Mutating a minibinder against a CBS-domain protein from Nocardioidaceae

The target was a putative transcriptional regulator with C-terminal CBS domains, from Nocardioidaceae. The sequence used may represent just one domain of the protein.

Target sequence: MDTENLSSAAPVRVRDIMSPQPVTVRADAPLATVARLLARHAITAVPVVDDHGRVVGVLSEADVLRHDRMGDPAMAVMGTVVALVHPETELAELRRILGTTLVKSVPVVDAADHVVGMVSRSDVVRDLVGHEAGDGPAVEQ

The starting binder was a helical miniprotein of 84 residues: SEIIKQNIRILRIFLEVLPKDKFFKDFKKEYQSAPSKKAKEEVLNKFIEKNFKNLVKDLPEKDRKELREKAIRLMREKLLEELQ

A model of the two together, with the target as the first chain:
């Protein structure tokens, strides 16, 4: 079982920490729908997708707050994807991206640019804390 | 750079969706009704600049500058194709 001997030293991948069923919105979704989804899921940004699930942009809480017309479509308000990663992207590369850009979360896409997940700074921090906490006793307050 | 290649790829997907957008349809009417070649160019450039500014608003300044020339050229090419 040669792959099992490597798994203890294998780098963490984005697929290991990502949210595997991401909330997305269609390009023609009204901004009011986007605002409700962001609030319901307690997330700060959502990928915007075409009819095939391919990423066309990202829409944030800040975008919603800056825009007056809640009936306007997501694609009229959204920005491009500042950074994206793949399920096989190593955690070290993801940390570099999050550390050198202003984004708080990054879409995860397959080879055809379909959205398959979402990963945030919080997901990375949770993974770091989980490694430390999992090795020791429960911390008392 | 990889971030520029990524953004060009995503821009091409965006440009496939753009003709379905109601603001594109409004732009098309404004362009077609403009009374002169100069007025049509002003309508076109204004729409291109608005879309570019929206799309790159969260990119670092370095990446916005590097992307600008190619992104504007691709948008202009697609928009003129759709206006025919």
């Amino acid at each position: 079982m040669d792959t099992e001997n490597l798994s203890s030293a294998a780098p963490v991948r984005v697929r290991d920490i990502m949210s595997p069923q991401p909330v997305t919105v269609r390009a023609d979704a009204p901004l009011a729908t986007v605002a409700r989804l962001l609030a319901r899921h307690a997330i700060t940004a959502v990928p915007v997708v075409d009819d095939h699930g391919r990423v066309v942009g990202v829409l944030s809480e800040a975008d919603v707050l800056r825009h007056d017309r809640m009936g306007d479509p997501a694609m009229a308000v959204m920005g491009t994807v500042v950074a994206l990663v793949h399920p096989e992207t190593e955690l070290a590369e993801l940390r570099r991206i999050l550390g050198t850009t202003l984004v708080k979360s990054v879409p995860v896409v397959d080879a055809a640019d379909h959205v398959v997940g979402m990963v945030s700074r919080s997901d990375v921090v949770r993974d770091l804390v989980g490694h430390e906490a999992g090795d020791g006793p429960a911390v008392e307050q | 750079s990889e971030i520029i290649k990524q953004n060009i790829r995503i821009l091409r997907i965006f440009l496939e969706v753009l003709p379905k957008d109601k603001f594109f349809k409004d732009f098309k009417k404004e362009y077609q009704s403009a009374p002169s070649k100069k007025a049509k160019e002003e309508v076109l450039n204004k729409f291109i600049e608005k879309n570019f500014k929206n799309l790159v608003k969260d990119l670092p300044e370095k990446d916005r500058k590097e992307l600008r020339e190619k992104a504007i050229r691709l948008m202009r090419e697609k928009l003129l194709e759709e206006l025919q």

The site consisted largely of target loops, including D50 to V55, M78 to L84 and the region around D113, along with V56 on a strand and helical residues such as D63 and M75. The binder laid helix 1 across this surface, with further contacts from helices 2 and 3 and nearby loops. All structures and binding effects described here were computed, and none was measured. Each step mutated the current lead, meaning the best design up to that point.

The first step was K57H, in binder helix 3. The lysine formed a salt bridge with target D63 and a hydrogen bond to the V77 backbone, while sitting near the like-charged R66. Against the starting design, the mutant was predicted to be far worse. The histidine only grazed R66, and new contacts elsewhere, including hydrogen bonds from binder Q6 and N7 to the target backbone, did not compensate. Histidine probably lacked the reach and steady positive charge to stand in for lysine.

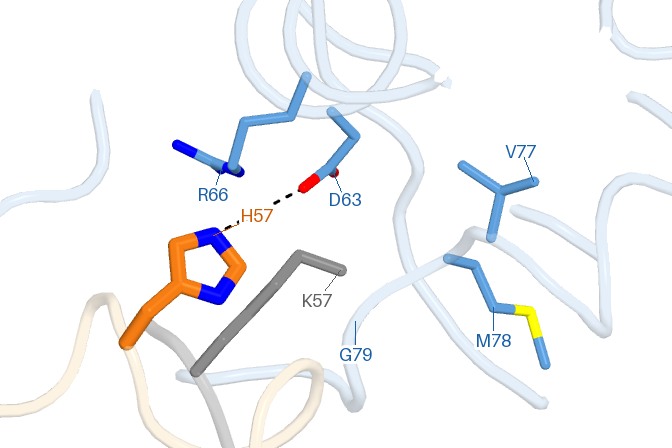
K57H, with the old side chain in gray, the new one in orange, and target D63, R66 and V77 among the residues in blue. Dashes in these pictures mark polar contacts in a single prediction; the description keeps to bonds found in a majority of the models.

Next came L59K, in the loop after helix 3, where the leucine rested against target T80 and V82. With L59K, the binder was expected to grip the target far more weakly. The complex could not be modelled reliably, so there were no new contacts to inspect. A plausible cause was the cost of putting a charge where a hydrophobic side chain had covered the target.

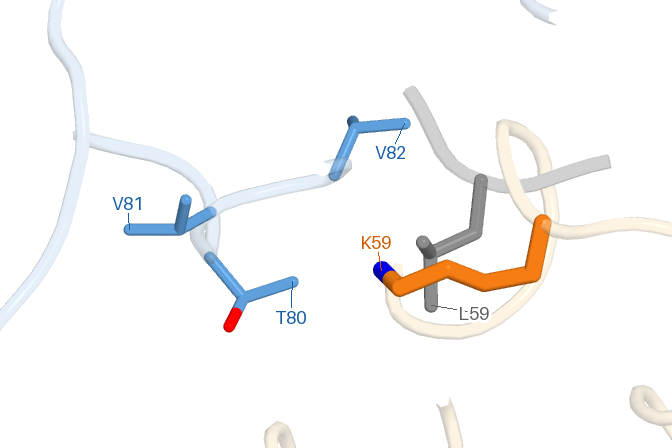
L59K overlaid on the earlier pose, beside target T80, V81 and V82.

I13Y changed a helix 1 isoleucine that lay against target R54 and V56. Under this mutation, predicted affinity dropped sharply. No trustworthy binding arrangement emerged, and I can only suggest that the long, rigid tyrosine side chain was too large for the space.

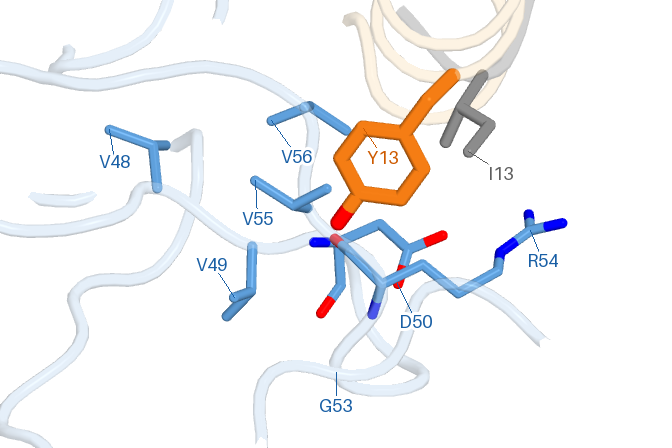
I13Y overlaid on the earlier pose, near target D50, R54, V55 and V56.

One turn back along the helix, I10Q replaced an isoleucine touching target V55, V56 and V81. This step was a predicted regression from the current lead. The glutamine retained only V81, and other contacts slipped, including the salt bridge from binder K20 to target D51. A polar amide was likely a poor partner for a patch of valines.

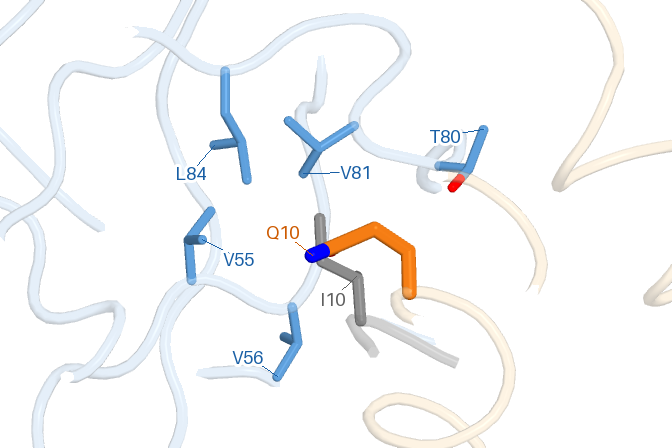
I10Q with target V55, V56, T80, V81 and L84.

K57D returned to the lysine that engaged target D63 and the V77 backbone. When it was introduced, modelled binding was greatly weakened. The aspartate found no lasting partner, the binder shifted, and its N54 and L55 lost their hydrogen bonds to target A76 and T80. Repulsion from D63 may have contributed. Together with K57H, this suggested that the lysine's interactions outweighed any penalty from target R66.

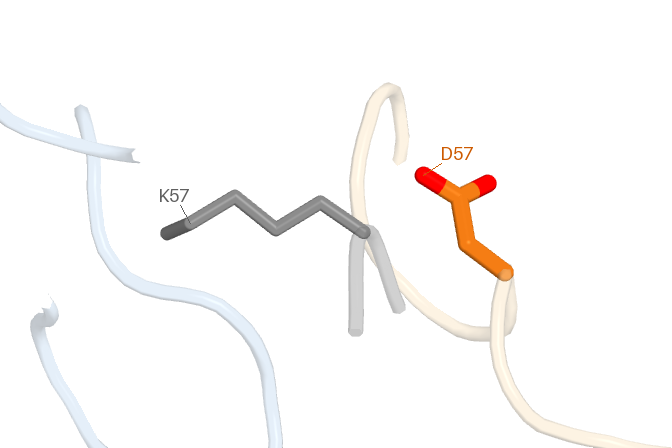
K57D, with the previous binder superimposed on the new pose.

K20Y, at the end of helix 1, replaced a lysine paired with target D51. Carrying it, the complex was predicted to be much less stable than the current lead. The variant's placement was too uncertain to interpret, but tyrosine cannot form a salt bridge, and losing that pairing was the simplest explanation.

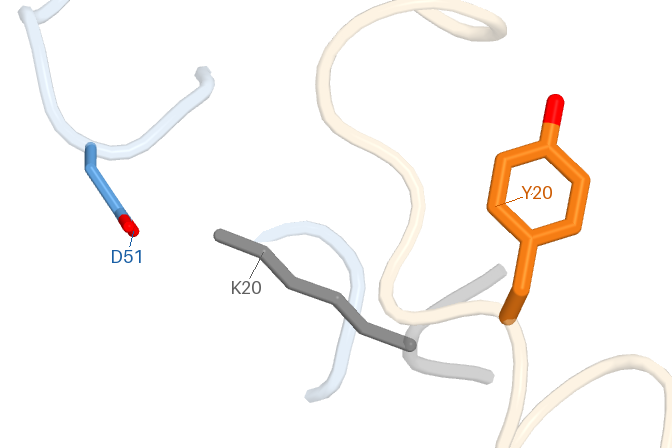
K20Y beside target D51.

N7Q lengthened a helix 1 asparagine that was hydrogen-bonded to target T80. Compared with the current lead, the mutant was predicted to bind better. The glutamine kept the T80 bond and added one to the backbone of target V81. Its extra methylene apparently let the same amide chemistry reach further along the loop, where backbone groups can be free to take a partner. N7Q was carried forward.

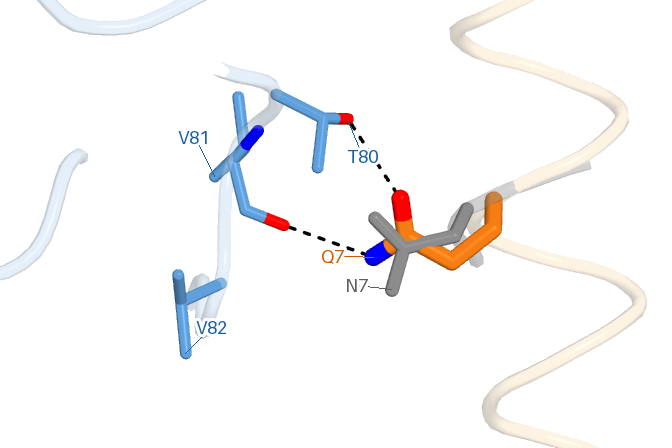
N7Q with target T80, V81 and V82.

On that background, D58F replaced a binder loop aspartate lying near another negative charge, target D63. With D58F, the computed grip on the target was far worse. No dependable pose was found, so the contacts did not explain the result. Removing an apparent repulsion was not enough, perhaps because the aspartate helped shape the loop or the ring did not fit.

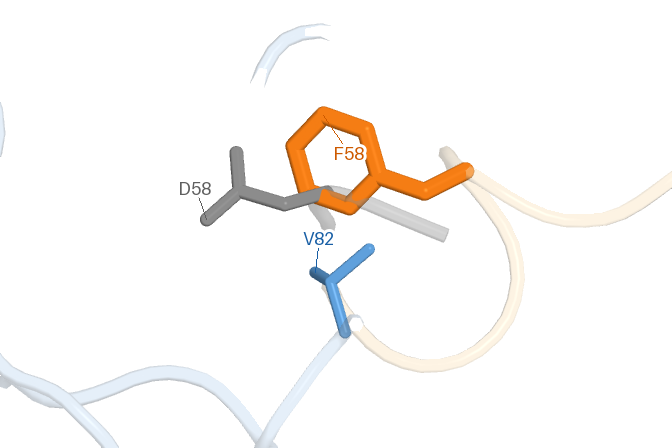
D58F overlaid on the earlier pose, near target V82.

K22F altered helix 2, where the lysine formed a salt bridge with target D72 in the current lead. Under K22F, predicted affinity went down. The phenylalanine leaned against target P73 instead, and this nonpolar contact seemed to be worth less than the charge pair it replaced.

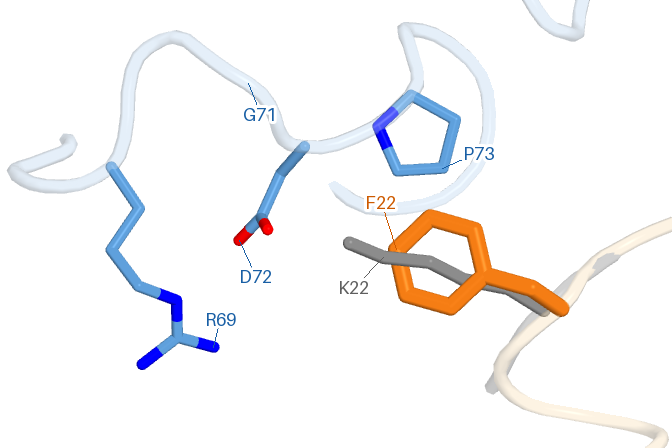
K22F with target R69, G71, D72 and P73.

F14A removed a helix 1 ring that nestled against target M75 and M78. The prediction was a large step back from the current lead. The alanine touched target V56 but neither methionine, and contacts gained by binder Q6 and L55 did not make up the difference. Flexible methionines fit well around aromatic rings, and a methyl group probably left that patch underfilled.

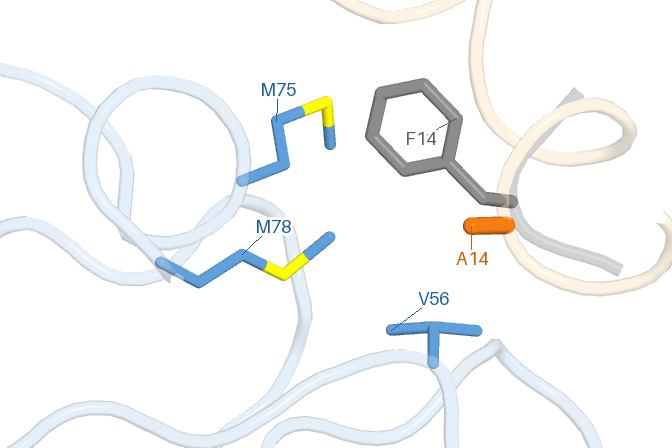
F14A with target V56, M75 and M78.

L55N changed a helix 3 residue whose main chain was hydrogen-bonded to the main chain of target T80. Once it was introduced, binding was predicted to weaken severely. The asparagine held no consistent contact, and binder Q7 and K57 lost their hydrogen bonds to target T80 and V77, respectively. Asparagine has the same backbone atoms as leucine, so the leucine side chain may have been holding this part of the binder in position.

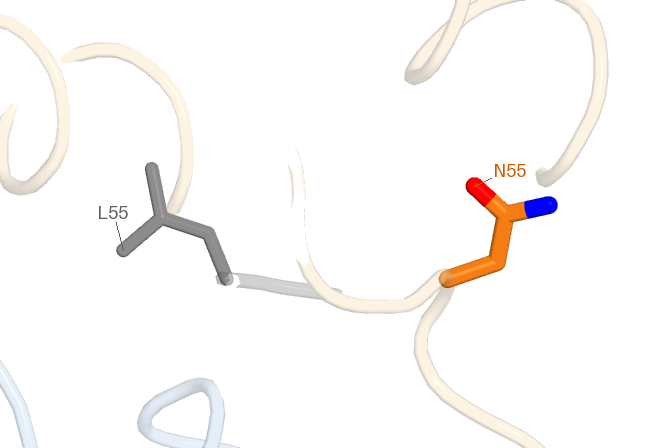
L55N, with the previous binder superimposed on the new pose.

I10V trimmed one carbon from the isoleucine, which at this stage contacted target V56 and V81. Carrying I10V, the modelled complex appeared less stable than the current lead. The valine still met V56 but no longer reached V81. Read alongside I10Q, this suggested that the position needed length as well as hydrophobicity.

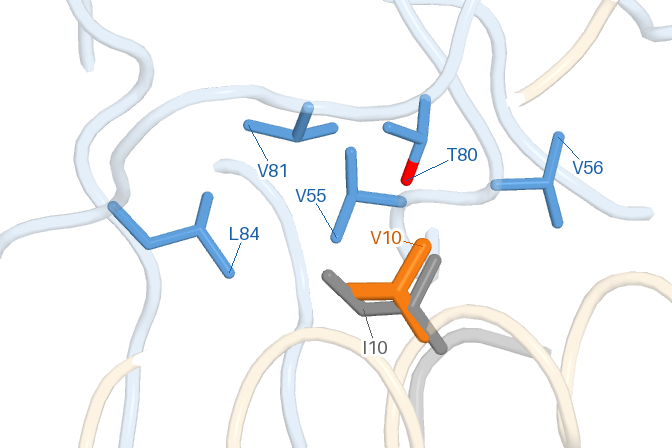
I10V with target V55, V56, T80, V81 and L84.

Q7L replaced the glutamine that bonded to target T80 and the V81 backbone. Relative to the current lead, it was computed to be worse. The leucine sat against V81 and binder I10 picked up target V55 and L84, but the hydrogen bonds from position 7 were gone. The benefit of glutamine therefore probably came from placing its amide well, more than from added bulk.

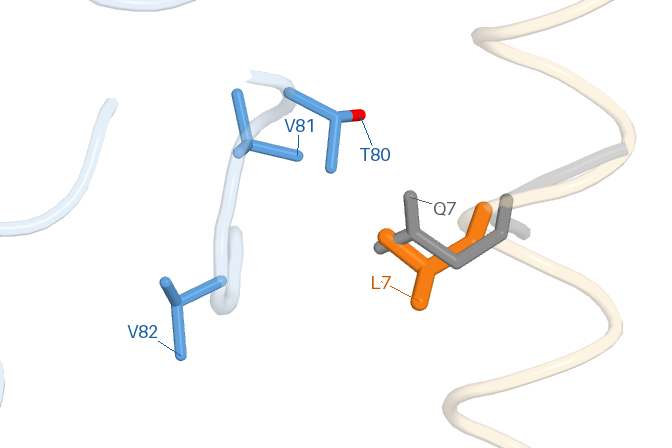
Q7L with target T80, V81 and V82.

D21Y changed the loop residue after helix 1, an aspartate in contact with target M75. With D21Y, the binder was predicted to hold the target about as well as before. The tyrosine spread across target A27, D28 and M75, while binder V17 and L18 lost touch with M75. The gains and losses may simply have cancelled, and the mutation was not kept.

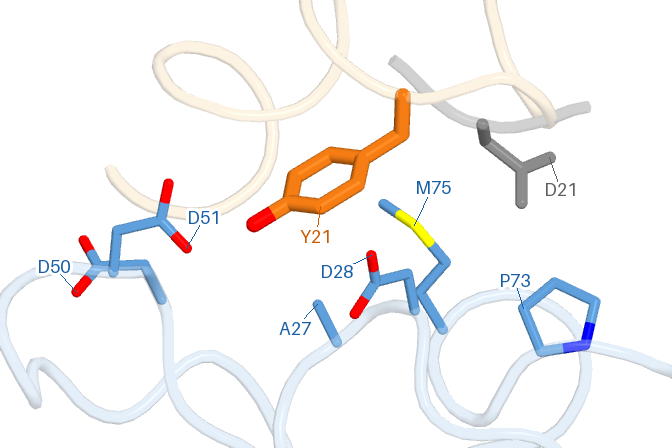
D21Y with nearby target residues, including A27, D28 and M75.

R9L removed a helix 1 arginine that lay along target D113 and formed a salt bridge with it. Expected affinity fell steeply under this mutation. The variant could not be placed on the target with any certainty. Leucine offers nothing to a carboxylate, so the missing charge pair was a likely cause.

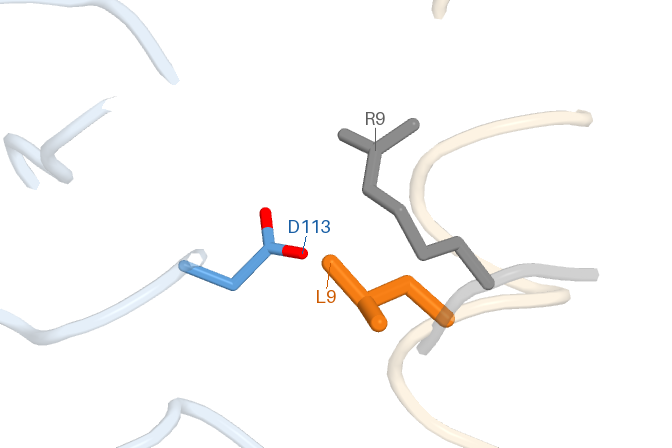
R9L overlaid on the earlier pose, beside target D113.

I13H revisited the isoleucine that now touched target R54, V56 and D113. It was a predicted improvement on the current lead. The histidine stayed against R54 and D113, gave up V56, and formed a hydrogen bond to D113, while binder E16 lost its salt bridge with R54. Unlike tyrosine, this ring was presumably compact enough to fit while presenting a donor to the aspartate. I13H joined N7Q in the current lead.

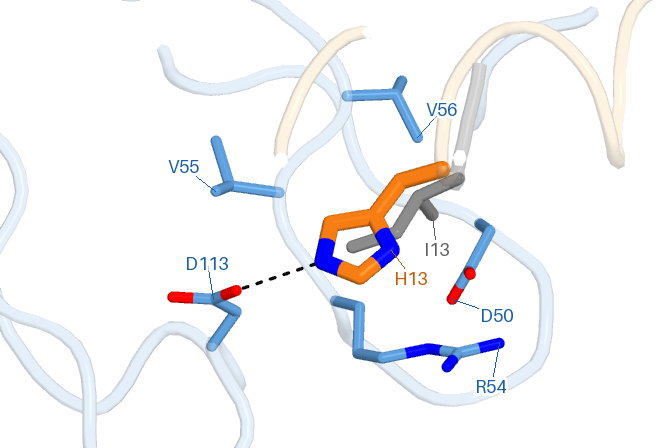
I13H with target D50, R54, V55, V56 and D113.

I10M was made in that double mutant, where the isoleucine contacted only target V56. When it was introduced, predicted binding was essentially unchanged. The methionine reached target V55, V81 and L84, and binder Q6, Q7 and H13 also gained contacts. A longer hydrophobic side chain thus seemed acceptable, though the contacts did not explain why the wider footprint brought no benefit. The current lead kept isoleucine.

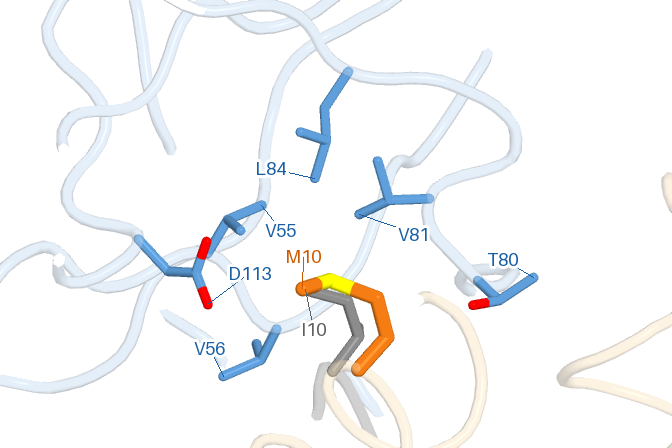
I10M with nearby target residues, including V55, V56, V81 and L84.

K20Y was then tried on the double mutant, whose lysine still paired with target D51. Carrying it, the modelled complex appeared far less stable than the current lead. The tyrosine made no persistent contact, and binder Q7 lost its hydrogen bonds, although some contacts appeared, such as a hydrogen bond from binder H13 to target D50. The same result on two backgrounds suggested that the salt bridge helped keep helix 1 seated.

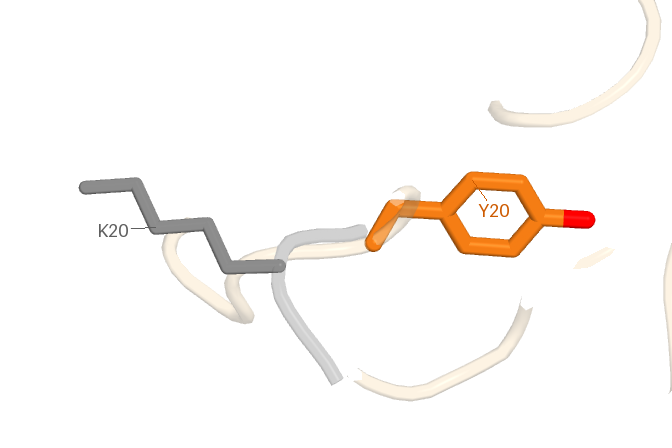
K20Y, with the previous binder superimposed on the new pose.

The best design overall was N7Q+I13H. It was predicted to bind far better than the starting design, and its interface was modelled with confidence.

Final sequence: SEIIKQQIRILRHFLEVLPKDKFFKDFKKEYQSAPSKKAKEEVLNKFIEKNFKNLVKDLPEKDRKELREKAIRLMREKLLEELQ

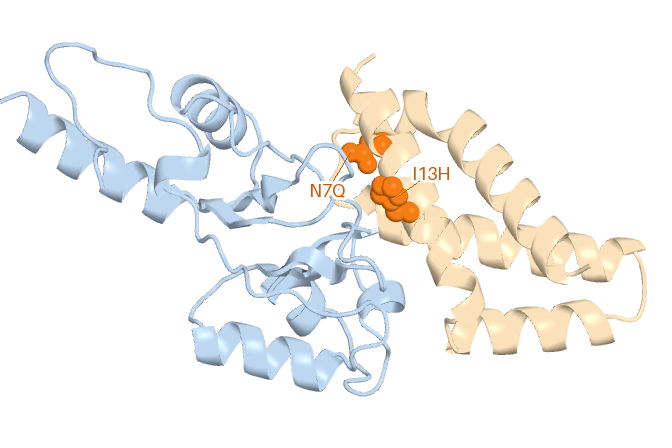
The whole final complex, with the target in pale blue, the binder in pale orange and the N7Q+I13H side chains as orange spheres.

For this target, the predictions favored a hydrophobic middle on helix 1 with well-placed polar groups around it. Binder position 14 did better with a large ring against target M75 and M78, and position 10 with isoleucine or methionine against the valines. Position 7 preferred glutamine, which reached target T80 and the V81 backbone, and position 13 preferred histidine, a compact donor to target D113. Outside that helix, leucine was favored at 55 and 59, next to the target loop containing T80.

The predictions also favored keeping long, positive side chains opposite the target's aspartates: binder R9 with D113, K20 with D51, K22 with D72 and K57 with D63. They argued against trading away those salt bridges, shrinking the hydrophobic residues at 10 and 14, putting polar side chains at 10, 55 or 59, or placing a large aromatic ring at 13 or 58. Extra nonpolar contact at 10 or 21 was merely tolerated, whereas the predicted gains came with modest changes that added a hydrogen bond.